# Nanobody replacements against a Caulobacteraceae DUF4160 protein

The target is a DUF4160 domain-containing protein from Caulobacteraceae.

Target sequence: MPTIAFFYGIAIRMYFNDHAPAHVHAYHGGLEARFDIATGKMIDGRLGRKQRKIVENWILMYGRELNAAWTAVRNDETPERIPGPDTDHDI

Starting nanobody, numbered sequentially along the chain: QLQLVESGGGLVQPGGSLRLSCAASGFTFSHWPMAWVRQPHGKGLEYIATISPAAPKTWYSDSVKGRFTISRDNAKNTLYLQMNSLKPEDTAMYYCARLKLNYTGFEITYKGQGTQVTVSS

In silico complex, binder last:
């Protein structure tokens, strides 16, 4: 279960061989939510309002990279780490 | 060392076109959302266009939408602005900017030296 990004205390993860549609899991403060990669919208779960909003905006900003990561995990390959909103800390 | 170097500005008549370029170095260009911002003489900065790191997502201010096109070539570490149907009110210093996403929107993390665009009869 690779963590593909971490920012503002939010962990973004994908699971190998997960079911469509393409999505990520976001974890913050003991909460978990799933987000659709194509739309950036929360599918289910819960997150704090600020955390949900920045995850949605981040997904829309890095959609191409997220789709590549989804393809990698669907093929049992290690996905590339994706920069958080403050990439100076993630690179 | 981080650098953003703009070029392509100049004097043009109303209705004309210009293409601005921004050469980036000293950071992983393809990881960063980028913007063109402008500053008319004696006024504040205006965001005019933004582009996602991998280039399908763009945003334009209403003042330039339909006339300007932002693009990037990540293999060449270059950001572009195609400016068509130029108007006198487009006269400004144009800056290439590296952005980061925060809770309230975008924040400029670095801005180049700028290239002057002057639209005048």
């Amino acid at each position: 279960m690779p963590t593909i990004a971490f920012f503002y205390g939010i962990a973004i993860r994908m699971y190998f061989n997960d079911h469509a549609p393409a999505h990520v899991h976001a974890y913050h403060g003991g909460l978990e939510a799933r987000f659709d990669i194509a739309t950036g919208k929360m599918i289910d779960g819960r997150l704090g309002r600020k955390q949900r909003k920045i995850v949605e905006n981040w997904i829309l900003m890095y959609g191409r990279e997220l789709n590549a990561a989804w393809t990698a995990v669907r093929n049992d390959e290690t996905p590339e780490r994706i920069p958080g909103p403050d990439t100076d800390h993630d690179i | 060392q981080l650098q953003l170097v703009e070029s392509g500005g100049g004097l043009v008549q109303p209705g004309g076109s210009l293409r601005l370029s921004c050469a980036a170095s000293g950071f992983t260009f393809s990881h960063w959302p980028m913007a063109w911002v402008r500053q008319p003489h004696g006024k504040g900065l205006e965001y005019i266009a933004t582009i996602s790191p991998a280039a399908p997502k763009t945003w334009y201010s209403d003042s330039v939408k339909g006339r300007f096109t932002i693009s990037r070539d990540n293999a060449k570490n270059t950001l572009y602005l195609q400016m068509n149907s130029l108007k006198p009110e487009d006269t400004a210093m144009y800056y290439c900017a590296r952005l980061k996403l925060n809770y309230t929107g975008f924040e400029i993390t670095y801005k180049g030296q700028g290239t002057q665009v002057t639209v005048s009869s």

All structures and binding outcomes here are computed predictions, not measurements.

## Round 1: N102T

Binder N102, which only grazes target Y8 and I54, becomes threonine. The complex is predicted to form about as readily, so the starting sequence remains the working design. Threonine brushes the same residues, suggesting that either small polar side chain will do. Elsewhere, binder K100 gains a salt bridge to target D88, while binder W32 loses contact with it.

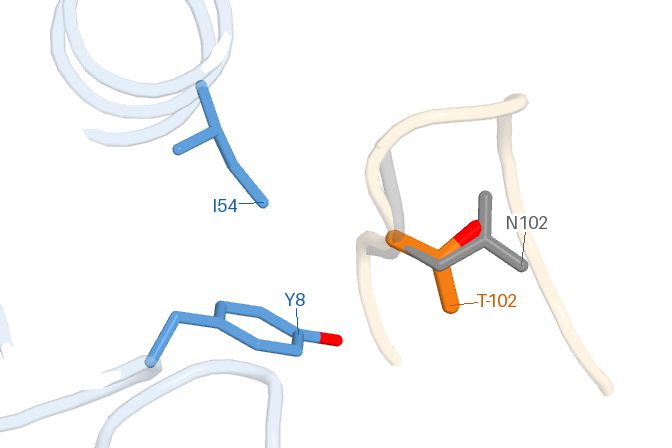
N102T beside target Y8 and I54, with the old side chain gray, the new one orange and target residues blue. Each close-up shows one of several predicted models, with close polar atoms joined by dashes; some don't hold up in repeat predictions, and the text doesn't count them.

## Round 2: P33D/S52K

Binder P33 and S52 both rest against target M61, and both become charged. The pair greatly weakens predicted binding and is dropped. No reliable bound arrangement emerges. Charges around a hydrophobic methionine are plausibly costly to bury, though neither replacement can be blamed alone.

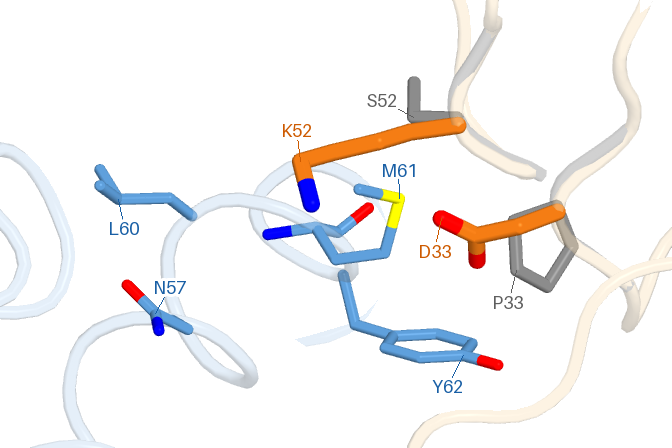
P33D/S52K laid onto the earlier design's pose, with target N57, L60, M61 and Y62.

## Round 3: P33V/L101G

Valine replaces binder P33, next to target M61, and glycine replaces binder L101, which lies against N57 and W58 on a target helix. The predicted change in binding is a large decrease, and the working design stands. The pose is too uncertain to read. Removing the leucine side chain probably sacrifices hydrophobic packing, but valine may contribute too.

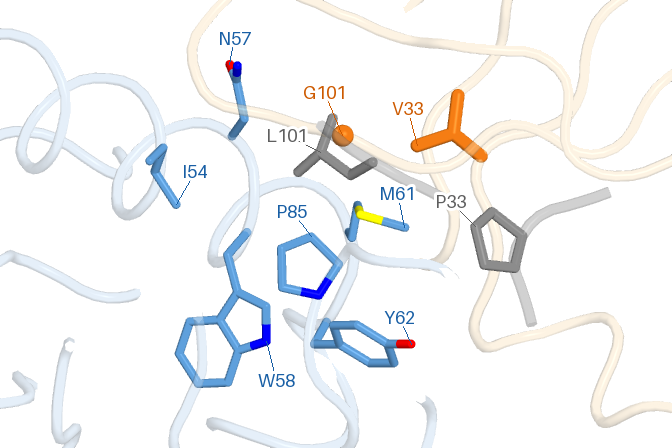
P33V/L101G with target N57, W58, M61 and P85.

## Round 4: P56D

Binder P56 makes only glancing contact with target R64. With aspartate here, binding is expected to be better, and P56D joins the working design. The new residue packs against target R64 and hydrogen-bonds to its backbone. That apparently outweighs both the like charge of nearby target E65 and the loss of packing between binder K57 and target L60.

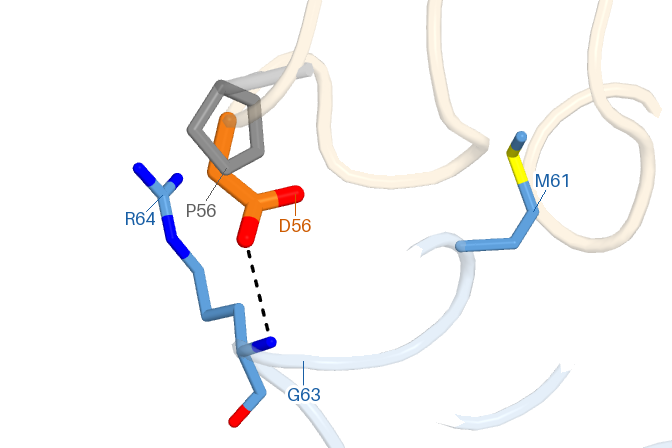
P56D with target M61, G63 and R64.

## Round 5: N102T/T109A

Binder N102, at the fringe of target Y8 and I54, becomes threonine, while binder T109, which has no persistent target contact, becomes alanine. Relative to the working design, predicted affinity rises, and both are carried forward.

Neither residue gains contacts, but binder K57 now hydrogen-bonds to the backbone of target L60, so the benefit may be indirect. N102T alone was neutral before P56D, but T109A is never tested alone, and the credit stays with the pair.

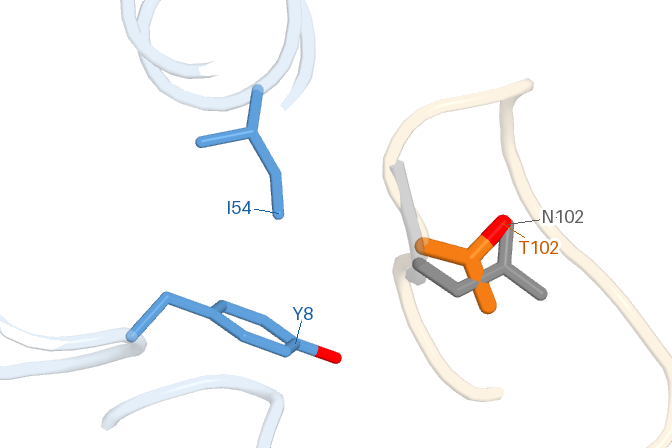
N102T with target Y8 and I54.

## Round 6: L101S

Binder L101 now nestles among target I54, N57, W58 and P85, with its backbone hydrogen-bonded to target Y8. Upon replacement by serine, the complex is predicted to form far less readily, so leucine stays. Serine keeps only the contact with target P85 and is probably too small and polar for this site. A new hydrogen bond from the binder's T102 backbone to target N57 does not compensate.

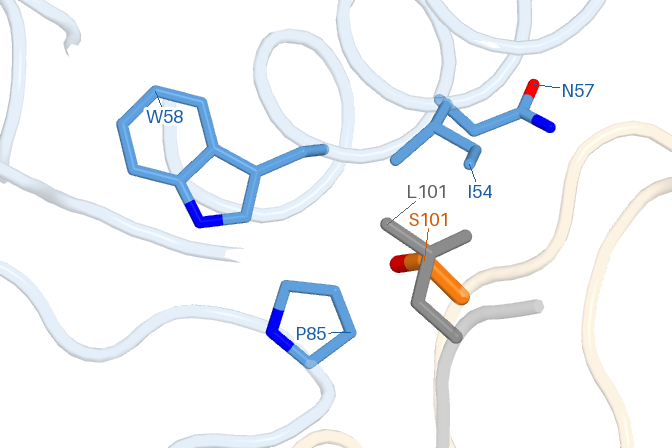
L101S with target I54, N57, W58 and P85.

## Round 7: Y103W

Binder Y103 leans on target Y8 and K50. Replacing it with tryptophan leaves predicted binding essentially unchanged, and the replacement is not adopted. The larger ring lies along target K50, K53 and I54 and gives up target Y8, apparently trading one patch for another of similar value.

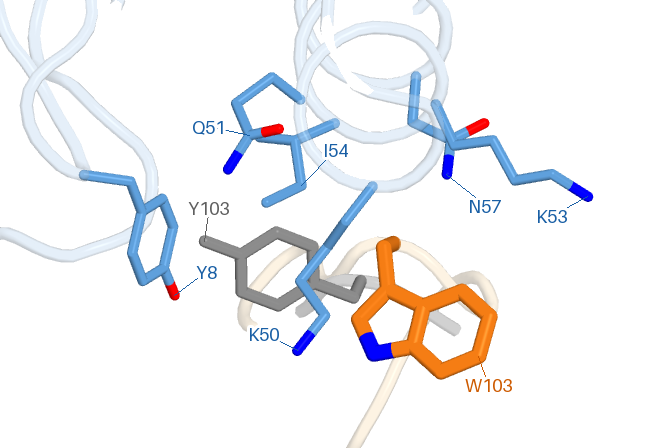
Y103W with target Y8, K50, K53 and I54.

## Round 8: L101F

Phenylalanine replaces binder L101 amid target I54, N57, W58 and P85. The computed effect is a decrease in binding, and leucine is retained. The backbone bond to target Y8 survives, as does packing against target W58 and P85, but the ring exchanges target I54 and N57 for M61 and Y62. Shape seems to matter here as well as hydrophobicity.

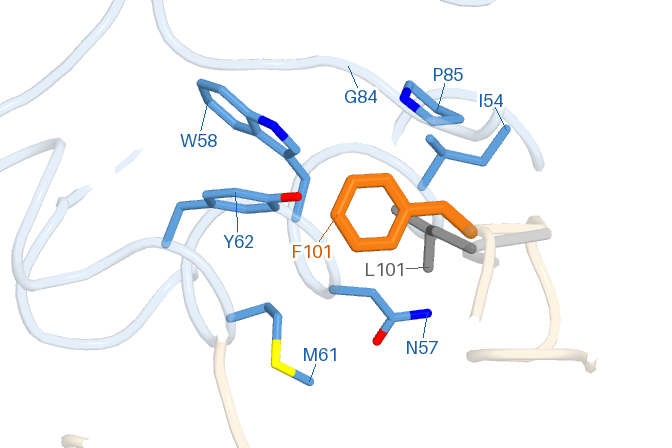
L101F with target I54, N57, W58, M61, Y62 and P85.

## Round 9: Y103D

Binder Y103, still against target Y8 and K50, becomes aspartate. With this replacement, binding is expected to be better, and it enters the working design. Aspartate contacts target K50 and I54, the backbones of binder T102 and D103 hydrogen-bond to target N57, and binder L101 gains packing against target Y8.

The shorter side chain may let the loop settle against the helix. Its negative charge could also suit target K50 and K53, although no salt bridge appears.

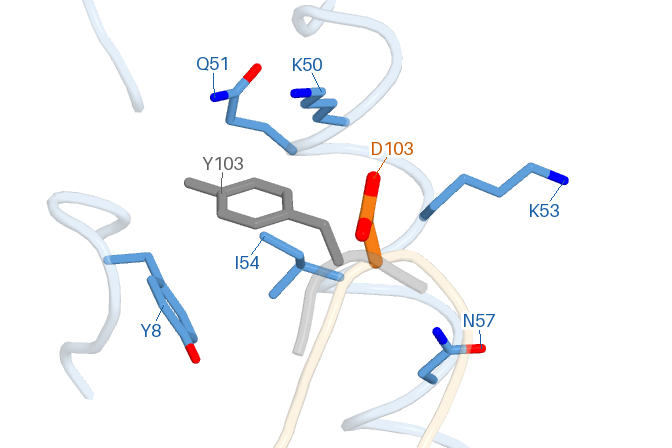
Y103D with target Y8, K50, K53, I54 and N57.

## Round 10: W32Y

Binder W32 lies against G84 and P85 in a target loop. With the working design as the baseline, tyrosine raises predicted affinity and is kept. Its ring contacts target P85 and D86. That aspartate also gains a salt bridge with binder R98, packing from binder K100 and a backbone-to-backbone hydrogen bond with binder L101. The smaller ring probably gives the target loop room to draw in.

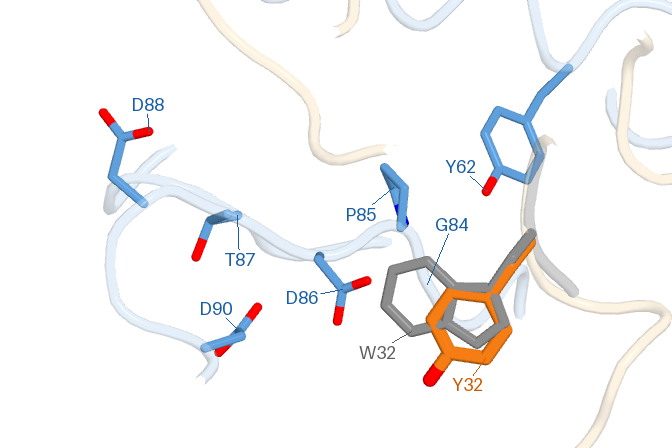
W32Y with target G84, P85, D86 and D88.

## Round 11: R98N

Binder R98 forms the salt bridge to target D86. Upon replacement by asparagine, the modelled complex forms far less readily, so arginine stays. Short and neutral, asparagine merely grazes target I91, which binder L2 now contacts.

Losing the charge pair is the likeliest cause, but the effects spread. Binder Y32 leaves target D86, binder S52 leaves target M61, and binder D56 loses its hydrogen bond to target R64.

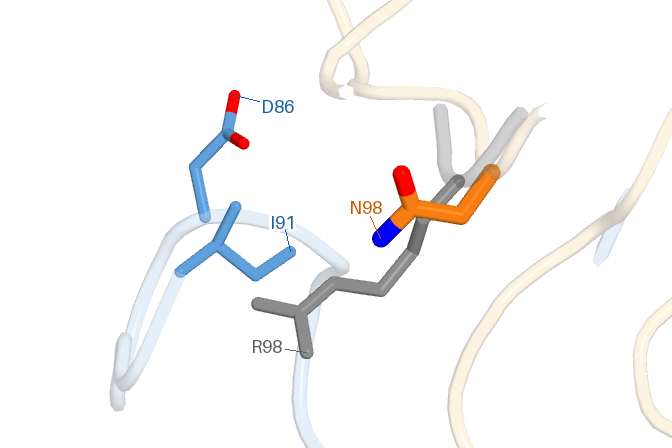
R98N with target D86 and I91.

## Round 12: T102I/D103F

Binder T102 and D103 hydrogen-bond through their backbones to target N57, and the aspartate also touches target K50 and I54. Replacing them with isoleucine and phenylalanine sharply weakens predicted binding, and neither is kept.

Phenylalanine preserves the packing, but isoleucine only skims target I54 and N57, and the backbone bonds disappear. Binder Y32, S52 and D56 lose the same contacts as with R98N. The bulkier, hydrophobic pair may unseat the loop, though their separate effects are unknown.

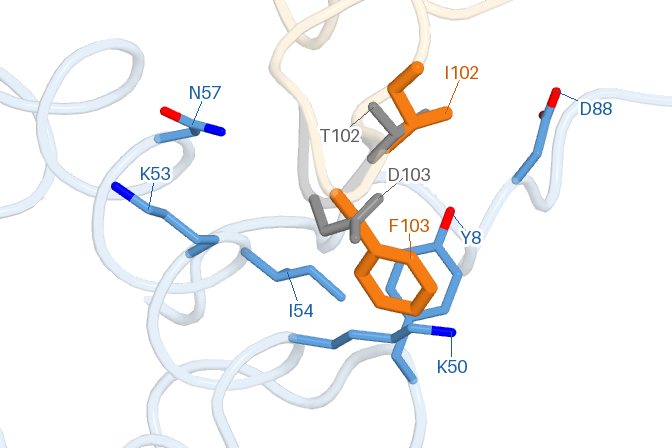
T102I/D103F with target K50, K53, I54 and N57.

## Round 13: G105H

Binder G105, just within reach of target N57, becomes histidine. The predicted change in binding is a steep drop, and glycine stays. Histidine touches that asparagine just as lightly, but binder S52 leaves target M61, and binder D56 and D103 lose their hydrogen bonds to target R64 and N57, respectively. Local contacts do not explain this, though the ring might alter the loop's conformation.

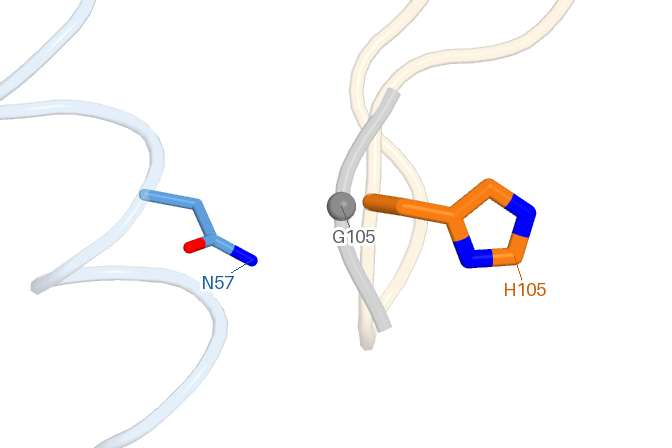
G105H with target N57.

## Round 14: F106P

Binder F106 spans target N57, M61 and P85, linking helix and loop. If proline takes its place, binding is expected to be much poorer, so phenylalanine remains. Proline finds no lasting contact, and binder Y32, S52 and D56 lose interactions too. Binder W59 and L101 pick up target M61 without making good the loss. Both the missing ring and proline's constrained backbone could be responsible.

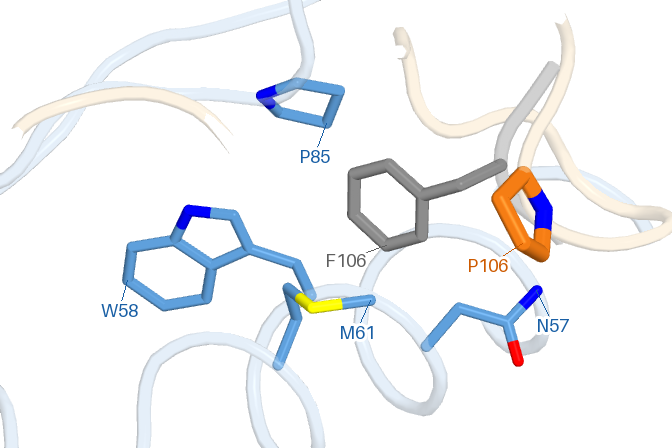
F106P with target N57, W58, M61 and P85.

## Round 15: L101T

Binder L101 is now surrounded by target F7, Y8, I54, N57, W58 and P85, with backbone hydrogen bonds to target Y8 and D86. Against the working design, threonine greatly lowers predicted affinity and is set aside. The pose shifts, and this position retains only its packing against target N57 and W58. Binder Y32 leaves target P85 and hydrogen-bonds to target D90. Like serine, threonine seems too short and polar to fill the pocket.

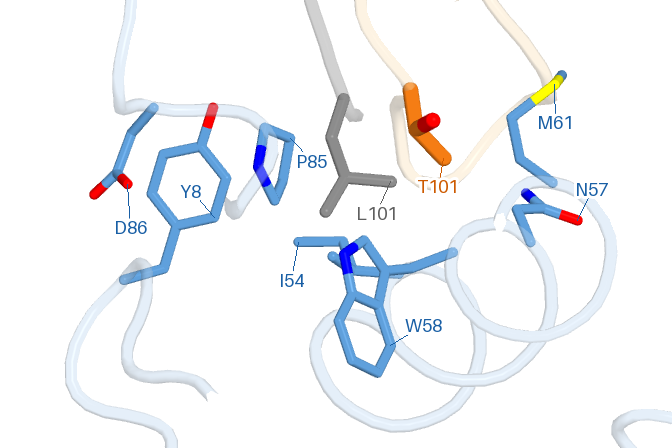
L101T with target Y8, I54, N57, W58, P85 and D86.

## Round 16: G105N

Binder G105, in slight contact with target N57, becomes asparagine. The complex is predicted to form about as readily, and the working design keeps glycine. The local contact stays slight, binder W59 gains target M61, and binder F106 trades target P85 for W58.

Glycine therefore appears dispensable. The hydrogen bond from binder D103 to target N57 disappears here too, so its loss alone is unlikely to explain the histidine result.

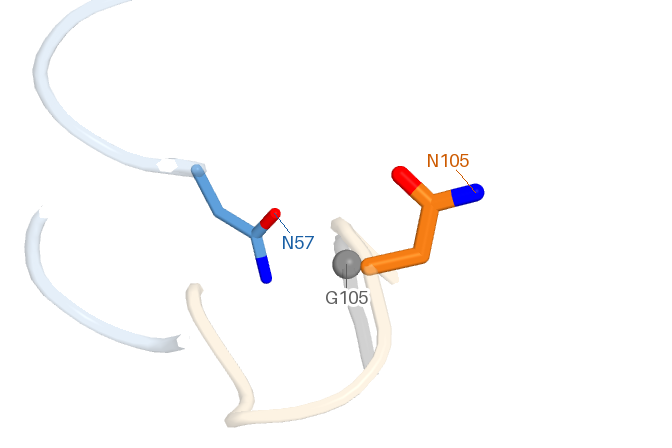
G105N with target N57.

## Round 17: K100N/F106V

Binder K100 rests on target D86 and forms a salt bridge with target D88, while binder F106 covers target N57, M61 and P85. Replacing them with asparagine and valine greatly weakens predicted binding, and the pair is dropped.

Asparagine still touches target D86 and hydrogen-bonds to its backbone, but the salt bridge is gone, valine makes no stable contact, and the pose moves. The lost charge, the lost ring or both may account for the result.

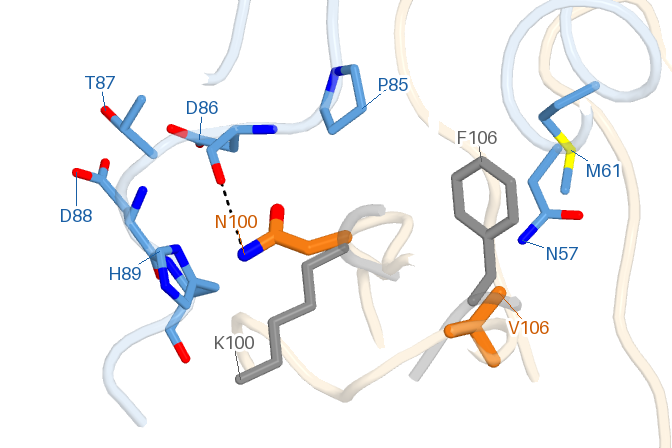
K100N/F106V with target N57, M61, P85, D86 and D88.

## Round 18: L101F

Phenylalanine again replaces binder L101, now with Y103D and W32Y in place and the leucine enclosed by target F7, Y8, I54, N57, W58 and P85. The computed effect is a large decrease in binding, and leucine stays.

The ring keeps most of that packing, exchanging target N57 for G84. However, target D86 loses its backbone bond to this position and its contacts with binder Y32, R98 and K100. Extra bulk probably displaces the target loop, which could explain why the cost exceeds that in round 8, before this network formed.

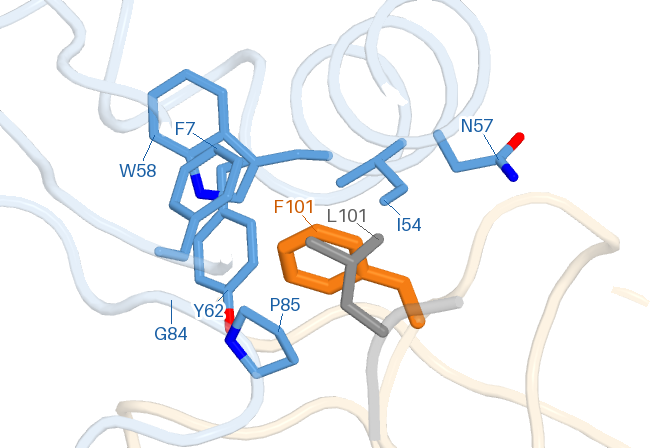
L101F with target F7, I54, N57, W58, G84 and P85.

## The design with W32Y/P56D/N102T/Y103D/T109A

The best design overall is the one reached in round 10, which is predicted to bind far better than the start and has a confidently modelled interface.

Final sequence: QLQLVESGGGLVQPGGSLRLSCAASGFTFSHYPMAWVRQPHGKGLEYIATISPAADKTWYSDSVKGRFTISRDNAKNTLYLQMNSLKPEDTAMYYCARLKLTDTGFEIAYKGQGTQVTVSS

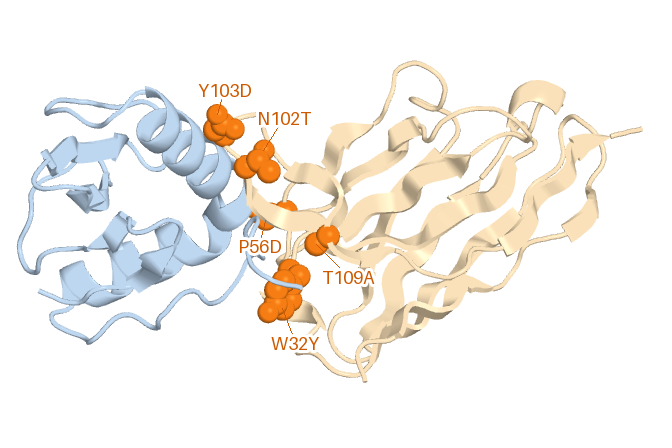
The whole final complex, with the target pale blue, the binder pale orange and side chains that differ from the start as orange spheres.

## What this target wants from a binder

The predictions favor a closely fitted hydrophobic center. Leucine at binder position 101 suits the pocket around target I54, W58 and P85 better than smaller polar residues or phenylalanine. Beside it, the aromatic binder F106 joins the compact binder residues P33, S52 and P53 in covering target M61.

Around that center, they favor tyrosine at binder position 32 and arginine at 98 to engage target D86. Binder K100 pairs with target D88, although its contribution is never isolated. Aspartate suits binder position 56, against the backbone of target R64, and position 103, near target K50. Small polar residues at binder positions 102 and 103 appear to let the backbone reach target N57, while alanine at binder position 109 is supported only together with N102T.

The predictions argue against resizing binder L101, removing the charge of R98, or placing histidine at 105 or proline at 106. They also disfavor K100N/F106V, a bulky hydrophobic pair at 102 and 103, and a charged pair at 33 and 52 beside target M61.